The target is GX395_02525, a UPF0122 protein from Bacillota, and the binder is a nanobody, numbered sequentially rather than by an antibody scheme.

Target sequence: MDDLARRALRYDFYGSLLTEKQRQYYDLYFQQDLSLGEISELQGISRTAVYDLLKRTDEALLQYEEKLGLVQKYLAGQAVFQELKQKLEALKEKTAVATGDHSGLNTEISDLWQQVGELLQKLEDSW

Starting nanobody: EVQLVESGGGVVQPGGSLRLSCVASRIDLMFVDVAWYRQTPGNQRDWLATIKHNGKTKYADSVKGRFTVSRDNAKNTVYLQMNSLRPEDTALYYCRDDFDGYWGQGTLVTVSS

Computed backbone of the complex, before any changes:
Amino acid sequence: MDDLARRALRYDFYGSLLTEKQRQYYDLYFQQDLSLGEISELQGISRTAVYDLLKRTDEALLQYEEKLGLVQKYLAGQAVFQELKQKLEALKEKTAVATGDHSGLNTEISDLWQQVGELLQKLEDSW
Amino acid sequence: EVQLVESGGGVVQPGGSLRLSCVASRIDLMFVDVAWYRQTPGNQRDWLATIKHNGKTKYADSVKGRFTVSRDNAKNTVYLQMNSLRPEDTALYYCRDDFDGYWGQGTLVTVSS
Repeated sequence: MDDLARRALRYDFYGSLLTEKQRQYYDLYFQQDLSLGEISELQGISRTAVYDLLKRTDEALLQYEEKLGLVQKYLAGQAVFQELKQKLEALKEKTAVATGDHSGLNTEISDLWQQVGELLQKLEDSW
Repeated sequence: EVQLVESGGGVVQPGGSLRLSCVASRIDLMFVDVAWYRQTPGNQRDWLATIKHNGKTKYADSVKGRFTVSRDNAKNTVYLQMNSLRPEDTALYYCRDDFDGYWGQGTLVTVSS
């Protein structure tokens, strides 16, 4: 995971802990792609002040992750979900082979796999 | 004072490749956009490419497909990979940030047989 991706995840998890001003500047720079100069003119402060605020905000996000570890936990959980998805897909394939062409049973098994997939997606989305 | 230092220039034959480096020592490149320019004697500096803080890149039409800009934040460095070089690419090459915008000495690229 590169630094930009990890920064985006930290902001996703901890952005609500920032002040409104911190979020506003971070969004202007990282989501709206305004330059330091454009933000400086818009907000009426120096480029140095904009740079310092952005850097200190990013440092705060890093400290939240150091203390809370939610990004690390999320990434570890995603790896487990991906492995579980792979194992369930393999099991689905083996179940289809074992049941053969029993159409009523295949429909019931197919419905169960649909439900399992939906539950797994729901669990992954809860993060 | 100078925030960015260019290096990696040299003499290369047409069709050859070079990789230029832009190293920062006093500013964190994660929080700035960096652009590459080149200049021939008697002319204005021409914009070539920009890499933004979010990783998006833009290129001038004259170099699109031949030049690639990239960044390595761990080394606080931006690179310009120049491929399929032509004699008209001979110039002094500069990198510039959007923080204070100073021009350095540049690095000379000469494309000749």

The site is mostly helical. It includes the target's aromatic Tyr29, Phe30 and Tyr51, several leucines and charged residues, and a loop running from Asp33 to Ser35. Every structure and outcome here is computed, not measured. Each design modifies the best design so far and is compared with it. Substituted residues always belong to the binder, and their contacts are with the target.

## Design 1: CDR1 and CDR3

What happens with phenylalanine in place of Val32, isoleucine in place of Val34 and tyrosine in place of Phe99? Val32 makes a backbone hydrogen bond to the target's Tyr29, Val34 has no steady contact, and Phe99 rests against Leu36, Thr48 and Tyr51.

Result: The design is predicted to bind more weakly, with no reliable pose. Added bulk may be responsible, but no single substitution can be blamed.

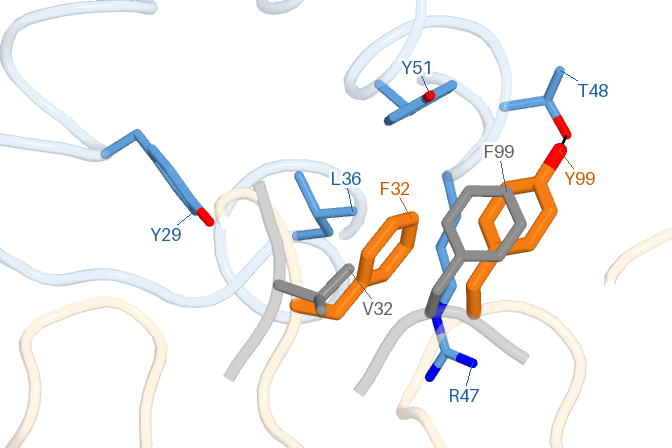
Tyrosine in place of Phe99 and phenylalanine in place of Val32 near target Tyr29, Leu36 and Tyr51, with old side chains gray, new ones orange and target residues blue. Dashes in these pictures mark polar contacts in a single prediction; the text goes by what most predictions agree on, which may be fewer bonds.

## Design 2: position 28

How does leucine fare in place of CDR1's Asp28, whose backbone hydrogen-bonds to the target's Tyr51?

Result: Predicted binding is weaker. Leucine keeps that bond and leans on the target's Lys55, where a negative charge probably suits better.

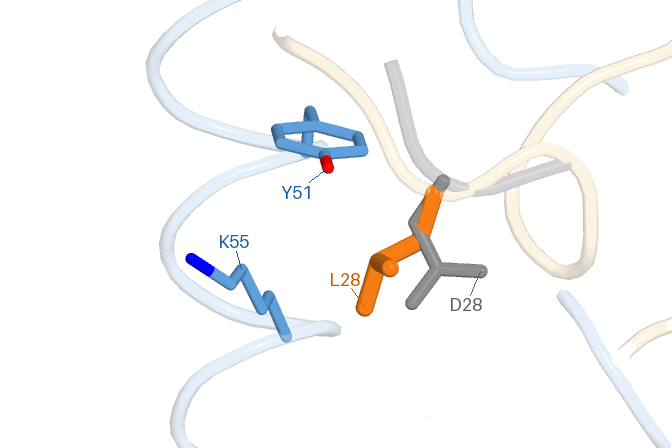
Leucine in place of Asp28, with target Tyr51 and Lys55.

## Design 3: across CDR1

What about phenylalanine in place of Ile27, glutamate in place of Phe31 and phenylalanine in place of the binder's Asp33? Ile27 grazes the target's Tyr51, and Asp33 grazes Tyr29. Phe31 nestles among Phe30, Tyr51, Leu54, Lys55 and Asp58, its backbone bonded to Tyr29.

Result: The design is predicted to bind far more weakly, and its placement is uncertain. Charge in Phe31's largely hydrophobic seat is a plausible cause, though the other substitutions may contribute.

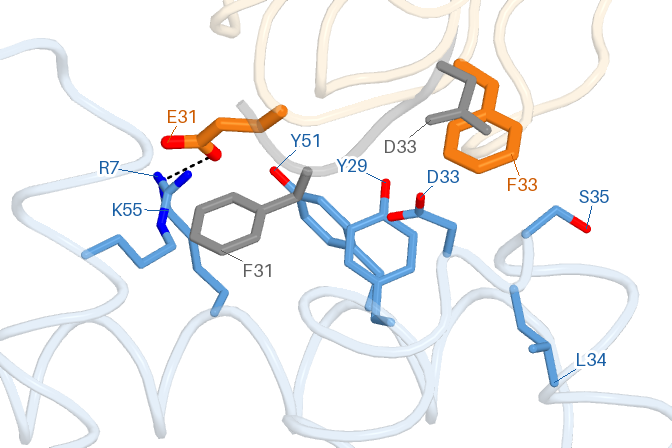
Glutamate in place of Phe31 and phenylalanine in place of binder Asp33, with target Tyr29, Tyr51 and Lys55.

## Design 4: position 54

What does lysine do in place of CDR2's Asn54, which hydrogen-bonds to the target's Asp33?

Result: It is predicted to bind more tightly and becomes the best design so far. Lysine hydrogen-bonds to the backbone of the target's Phe30 and lies against Phe30 and Asp33. Its reach and positive charge likely suit this acidic spot.

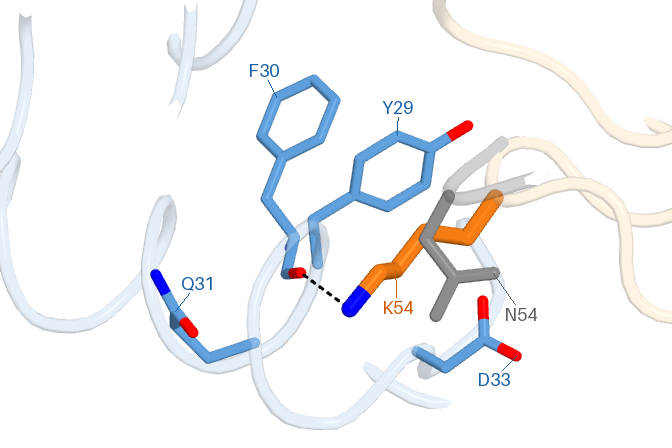
Lysine in place of Asn54, with target Phe30 and Asp33.

## Design 5: position 32

How does tryptophan fare in place of Val32, which now touches the target's Tyr51 besides its backbone bond to Tyr29?

Result: Predicted binding is far weaker, and no dependable pose emerges. The double ring is probably too large for the space.

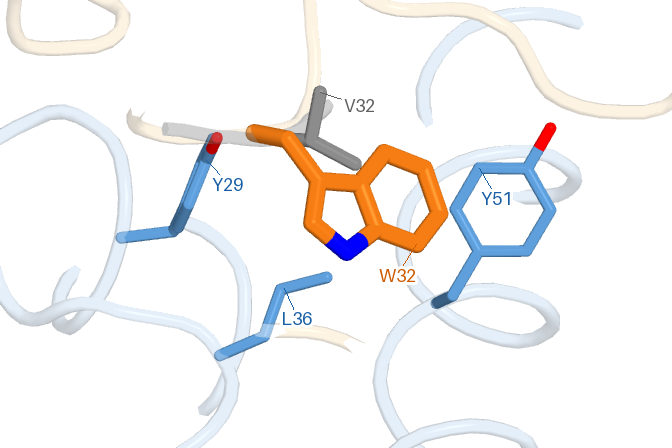
Tryptophan in place of Val32, with target Tyr29, Leu36 and Tyr51.

## Design 6: position 32

And leucine in place of Val32, starting from the same contacts with Tyr29 and Tyr51?

Result: This design is predicted to bind more tightly, so leucine is carried forward. It keeps the Tyr29 bond but loses the Tyr51 contact. The binder's Met30 gains a backbone bond to Tyr29, while Asp28 loses its bond to Tyr51. The benefit may come from CDR1 settling differently.

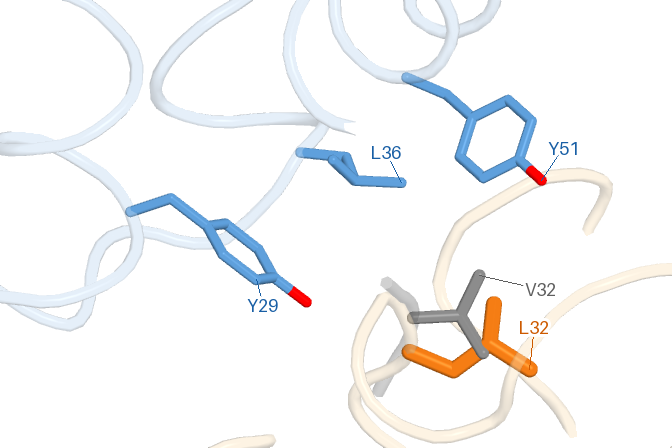
Leucine in place of Val32, with target Tyr29, Leu36 and Tyr51.

## Design 7: position 32

What follows from tyrosine in place of Leu32, whose backbone bonds to the target's Tyr29?

Result: The design is predicted to bind far more weakly and has no trustworthy pose. Every aromatic tried here has unsettled the complex, suggesting that rings do not fit.

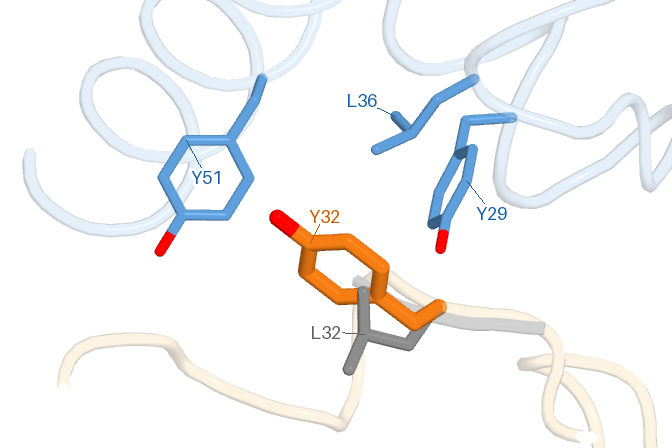
Tyrosine in place of Leu32, with target Tyr29, Leu36 and Tyr51.

## Design 8: position 52

What does arginine do in place of CDR2's Lys52, which touches the target's Asp33 and hydrogen-bonds to its backbone?

Result: Binding is predicted to weaken. Arginine keeps the bond and adds a salt bridge to Asp33. The binder's Asp28 gains links to Tyr51 and Lys55, while Met30 trades the target's Phe30 for Asp58. These contacts do not clearly explain the decline.

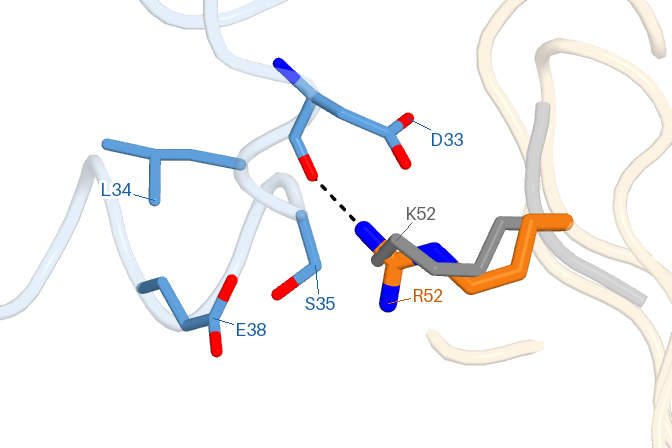
Arginine in place of Lys52, with target Asp33 and Glu38.

## Design 9: position 54

What if asparagine returns in place of Lys54, which lies against the target's Phe30 and Asp33 and bonds to Phe30's backbone?

Result: The design is predicted to bind far more weakly. Asparagine bonds only to Asp33. Although the binder's Asp28 gains links to Tyr51 and Lys55, Lys52 loses hold of Asp33 and Met30 loses its Tyr29 bond. Lys54 apparently steadies contacts beyond its own.

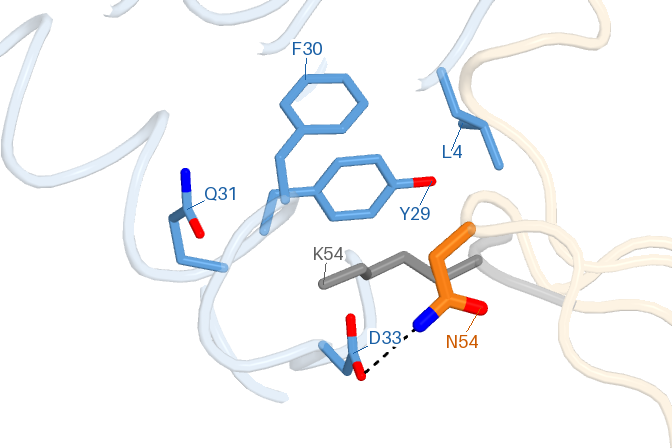
Asparagine in place of Lys54, with target Phe30 and Asp33.

## Design 10: CDR1 and CDR3

What about methionine in place of Ile27, glutamate in place of Phe31 and asparagine in place of Asp98? Ile27 rests on the target's Tyr51, Phe31 sits between Phe30, Tyr51 and Leu54, and Asp98 makes a backbone bond to Arg47.

Result: Predicted binding is much weaker, without a credible pose. Glutamate at 31 is again a suspect, but again it is not tested alone.

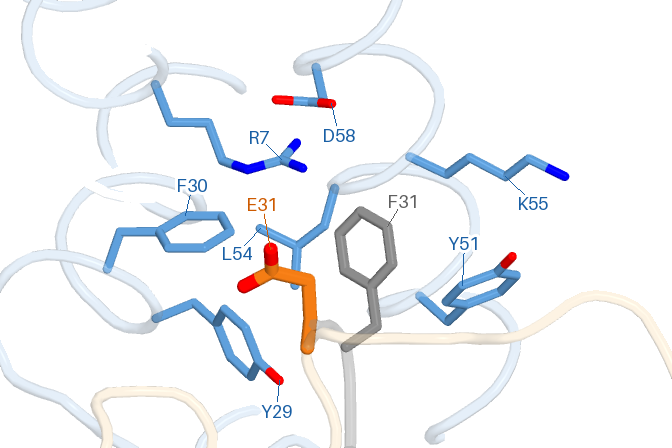
Glutamate in place of Phe31, laid onto the earlier design's pose, with target Phe30, Tyr51, Leu54 and Asp58.

## Design 11: position 31

How does arginine alone fare in place of Phe31, whose ring contacts the target's Phe30, Tyr51, Leu54, Lys55 and Asp58?

Result: It is predicted to bind far more weakly. The pose shifts and arginine only brushes Tyr29. The binder's Ile27, Met30 and Leu32 lose contacts with Tyr51, Arg7 and Tyr29, respectively. Phe31 seems to be a hydrophobic anchor that a charged side chain cannot replace.

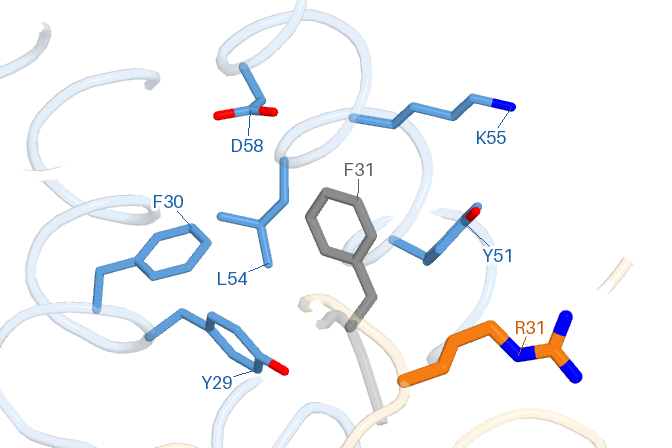
Arginine in place of Phe31, with target Tyr29, Phe30, Tyr51 and Leu54.

## Design 12: position 53

What happens with leucine in place of CDR2's His53, which touches and hydrogen-bonds to the target's Tyr29 and Asp33?

Result: Far weaker binding is predicted, and the pose is unresolved. Leucine's side chain cannot form hydrogen bonds, which this spot probably requires.

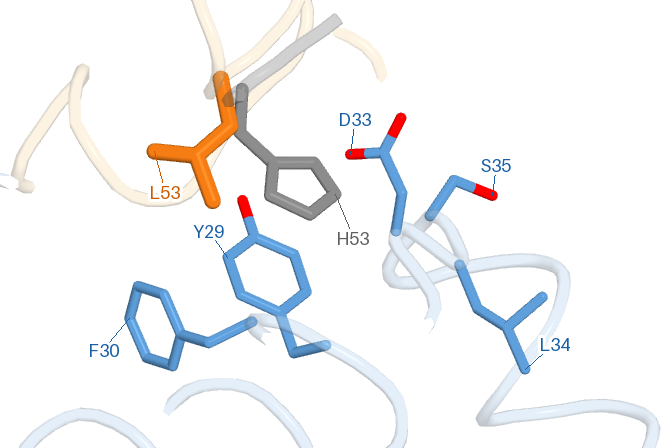
Leucine in place of His53, with target Tyr29 and Asp33.

## Design 13: position 52

What does tyrosine do in place of Lys52, a partner of the target's Asp33?

Result: The design is predicted to bind more weakly. Tyrosine finds no lasting contact, the binder's His53 loses its Asp33 bond, and Met30 leaves Phe30. New salt bridges from Asp28 to Lys55 and from Lys54 to Asp33 do not compensate. A neutral ring likely suits the acidic loop poorly.

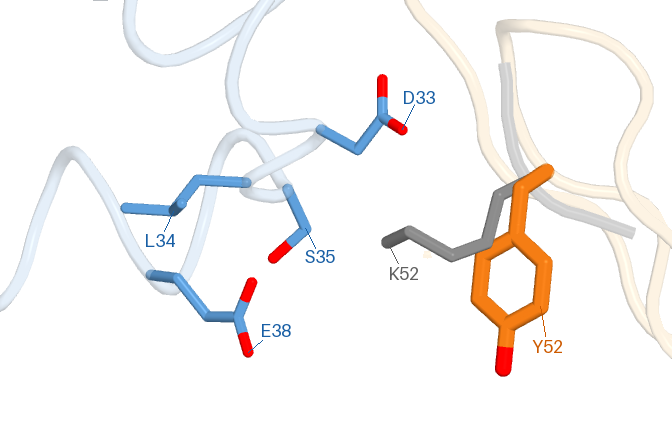
Tyrosine in place of Lys52, with target Asp33 and Glu38.

## Design 14: position 99

How does isoleucine fare in place of CDR3's Phe99, which now covers the target's Leu36, Arg47, Thr48 and Tyr51?

Result: Predicted binding weakens. Isoleucine reaches Leu36 and Tyr51 but misses Arg47 and Thr48, so it is probably too small to span the patch.

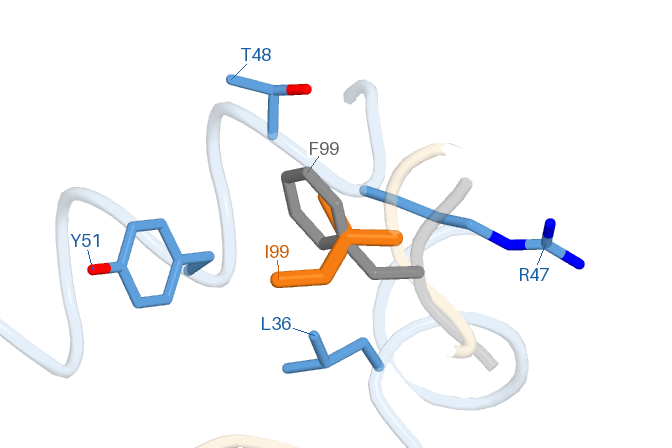
Isoleucine in place of Phe99, with target Leu36, Arg47, Thr48 and Tyr51.

## Design 15: CDR2 and CDR3

What about arginine in place of Lys52, asparagine in place of Lys54 and tyrosine in place of Phe99? Both lysines contact the target's Asp33, Lys54 also holds Phe30, and Phe99 spans Leu36, Arg47, Thr48 and Tyr51.

Result: The combination is predicted to bind far more weakly. Arginine and asparagine bond to Asp33, but the binder's His53 no longer does, and Met30 leaves Arg7 and Phe30. Tyrosine keeps only Thr48 and Tyr51. Design 9 suggests that losing Lys54 could suffice, so tyrosine's share is unknown.

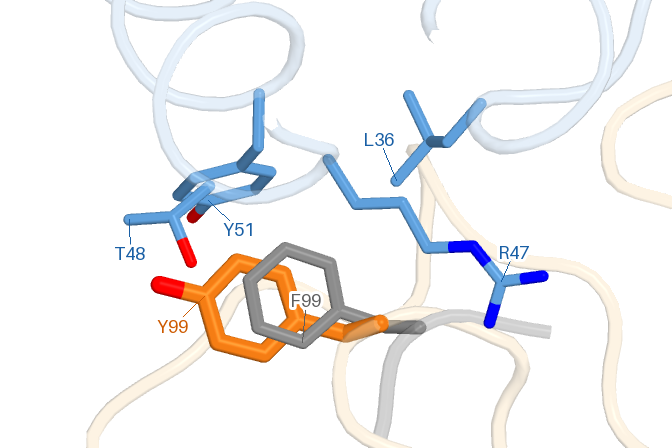
Tyrosine in place of Phe99, with target Leu36, Arg47, Thr48 and Tyr51.

## Design 16: position 33

What follows from serine in place of the binder's Asp33, which only skims the target's Tyr29 and Ser35?

Result: Binding is predicted to be far weaker, with no convincing pose. Such light contacts do not explain this; the aspartate may support the binder's own loop shape.

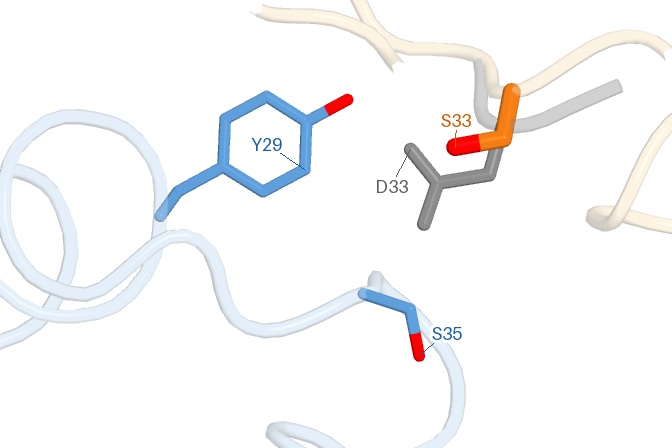
Serine in place of binder Asp33, with target Tyr29 and Ser35.

## Design 17: position 56

What does proline do in place of CDR2's Lys56, initially salt-bridged to the target's Asp33 but now just grazing it?

Result: The design is predicted to bind much more weakly. Proline makes no steady contact, the binder's Lys52 loses Asp33, and Lys54 no longer rests on Phe30, although Asp28 gains links to Tyr51 and Lys55. Proline's rigid backbone may distort CDR2, and the lost charge may also matter.

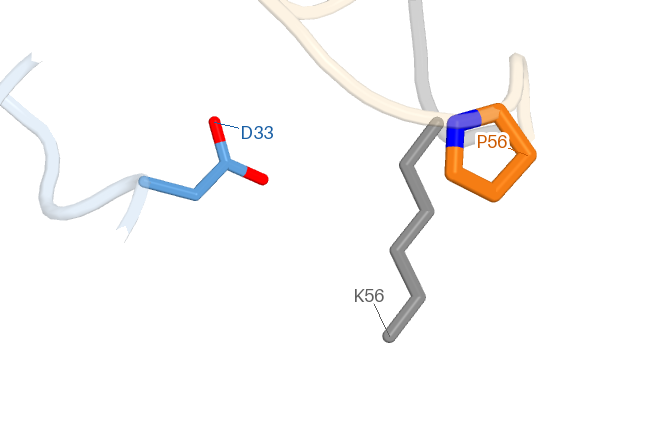
Proline in place of Lys56, with target Asp33.

## Design 18: CDR1, CDR2 and CDR3

What happens with isoleucine in place of Met30, arginine in place of Lys52 and glutamate in place of Asp100? Met30 touches the target's Arg7 and Phe30 and makes a backbone bond to Tyr29. Lys52 holds Asp33, and Asp100 has no regular partner.

Result: This design is predicted to bind more tightly and is kept. Isoleucine retains methionine's contacts and adds Leu4, while arginine forms salt bridges to both Asp33 and Glu38. Glutamate finds no steady partner, and the binder's His53 loses one hydrogen bond to Tyr29. Arginine alone lowers predicted binding in design 8, so the gain appears to need its companions, whose roles cannot be separated.

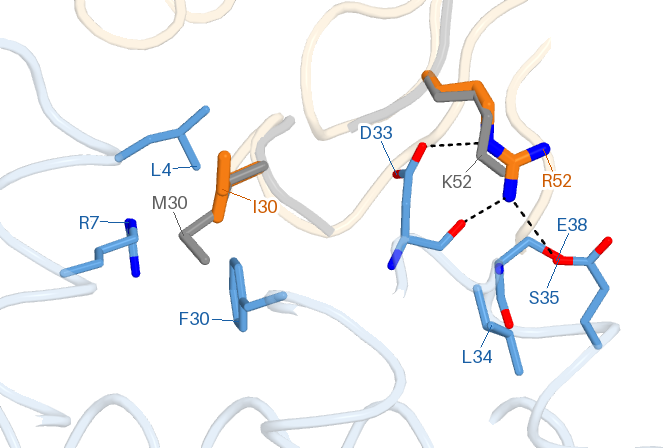
Isoleucine in place of Met30 and arginine in place of Lys52, with target Leu4, Arg7, Phe30, Asp33 and Glu38.

## What the target wants

Design 18 is the best overall, carrying Ile30, Leu32, Arg52, Lys54 and Glu100. It is predicted to bind far more tightly than the starting nanobody, with a confidently modelled interface.

Final nanobody: EVQLVESGGGVVQPGGSLRLSCVASRIDLIFLDVAWYRQTPGNQRDWLATIRHKGKTKYADSVKGRFTVSRDNAKNTVYLQMNSLRPEDTALYYCRDDFEGYWGQGTLVTVSS

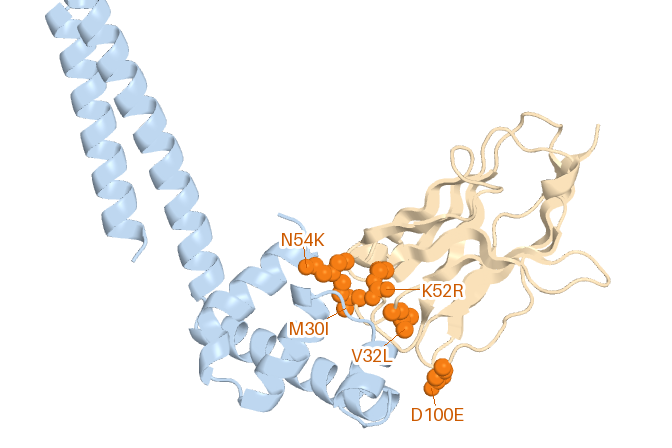
The final complex, with the target pale blue, the binder pale orange and side chains that differ from the start as orange spheres.

The predictions favor phenylalanine at two binder positions: 31, against the target's Tyr51 and Leu54, and 99, across Leu36, Arg47, Thr48 and Tyr51. They favor aliphatic side chains at 27, 30 and 32, with the backbone of binder residues 30 to 32 hydrogen-bonded to the target's Tyr29.

Around the target's Asp33, they favor a polar, positively charged CDR2: lysine at 54, histidine at 53 and a basic residue at 52, where arginine comes out ahead only alongside Ile30 and Glu100.

They argue against charge at binder position 31, aromatic rings at 32, tyrosine at 52, leucine at 53, proline at 56 and a smaller side chain at 99. They also favor keeping the binder's Asp28 and Asp33, however modest their contacts look.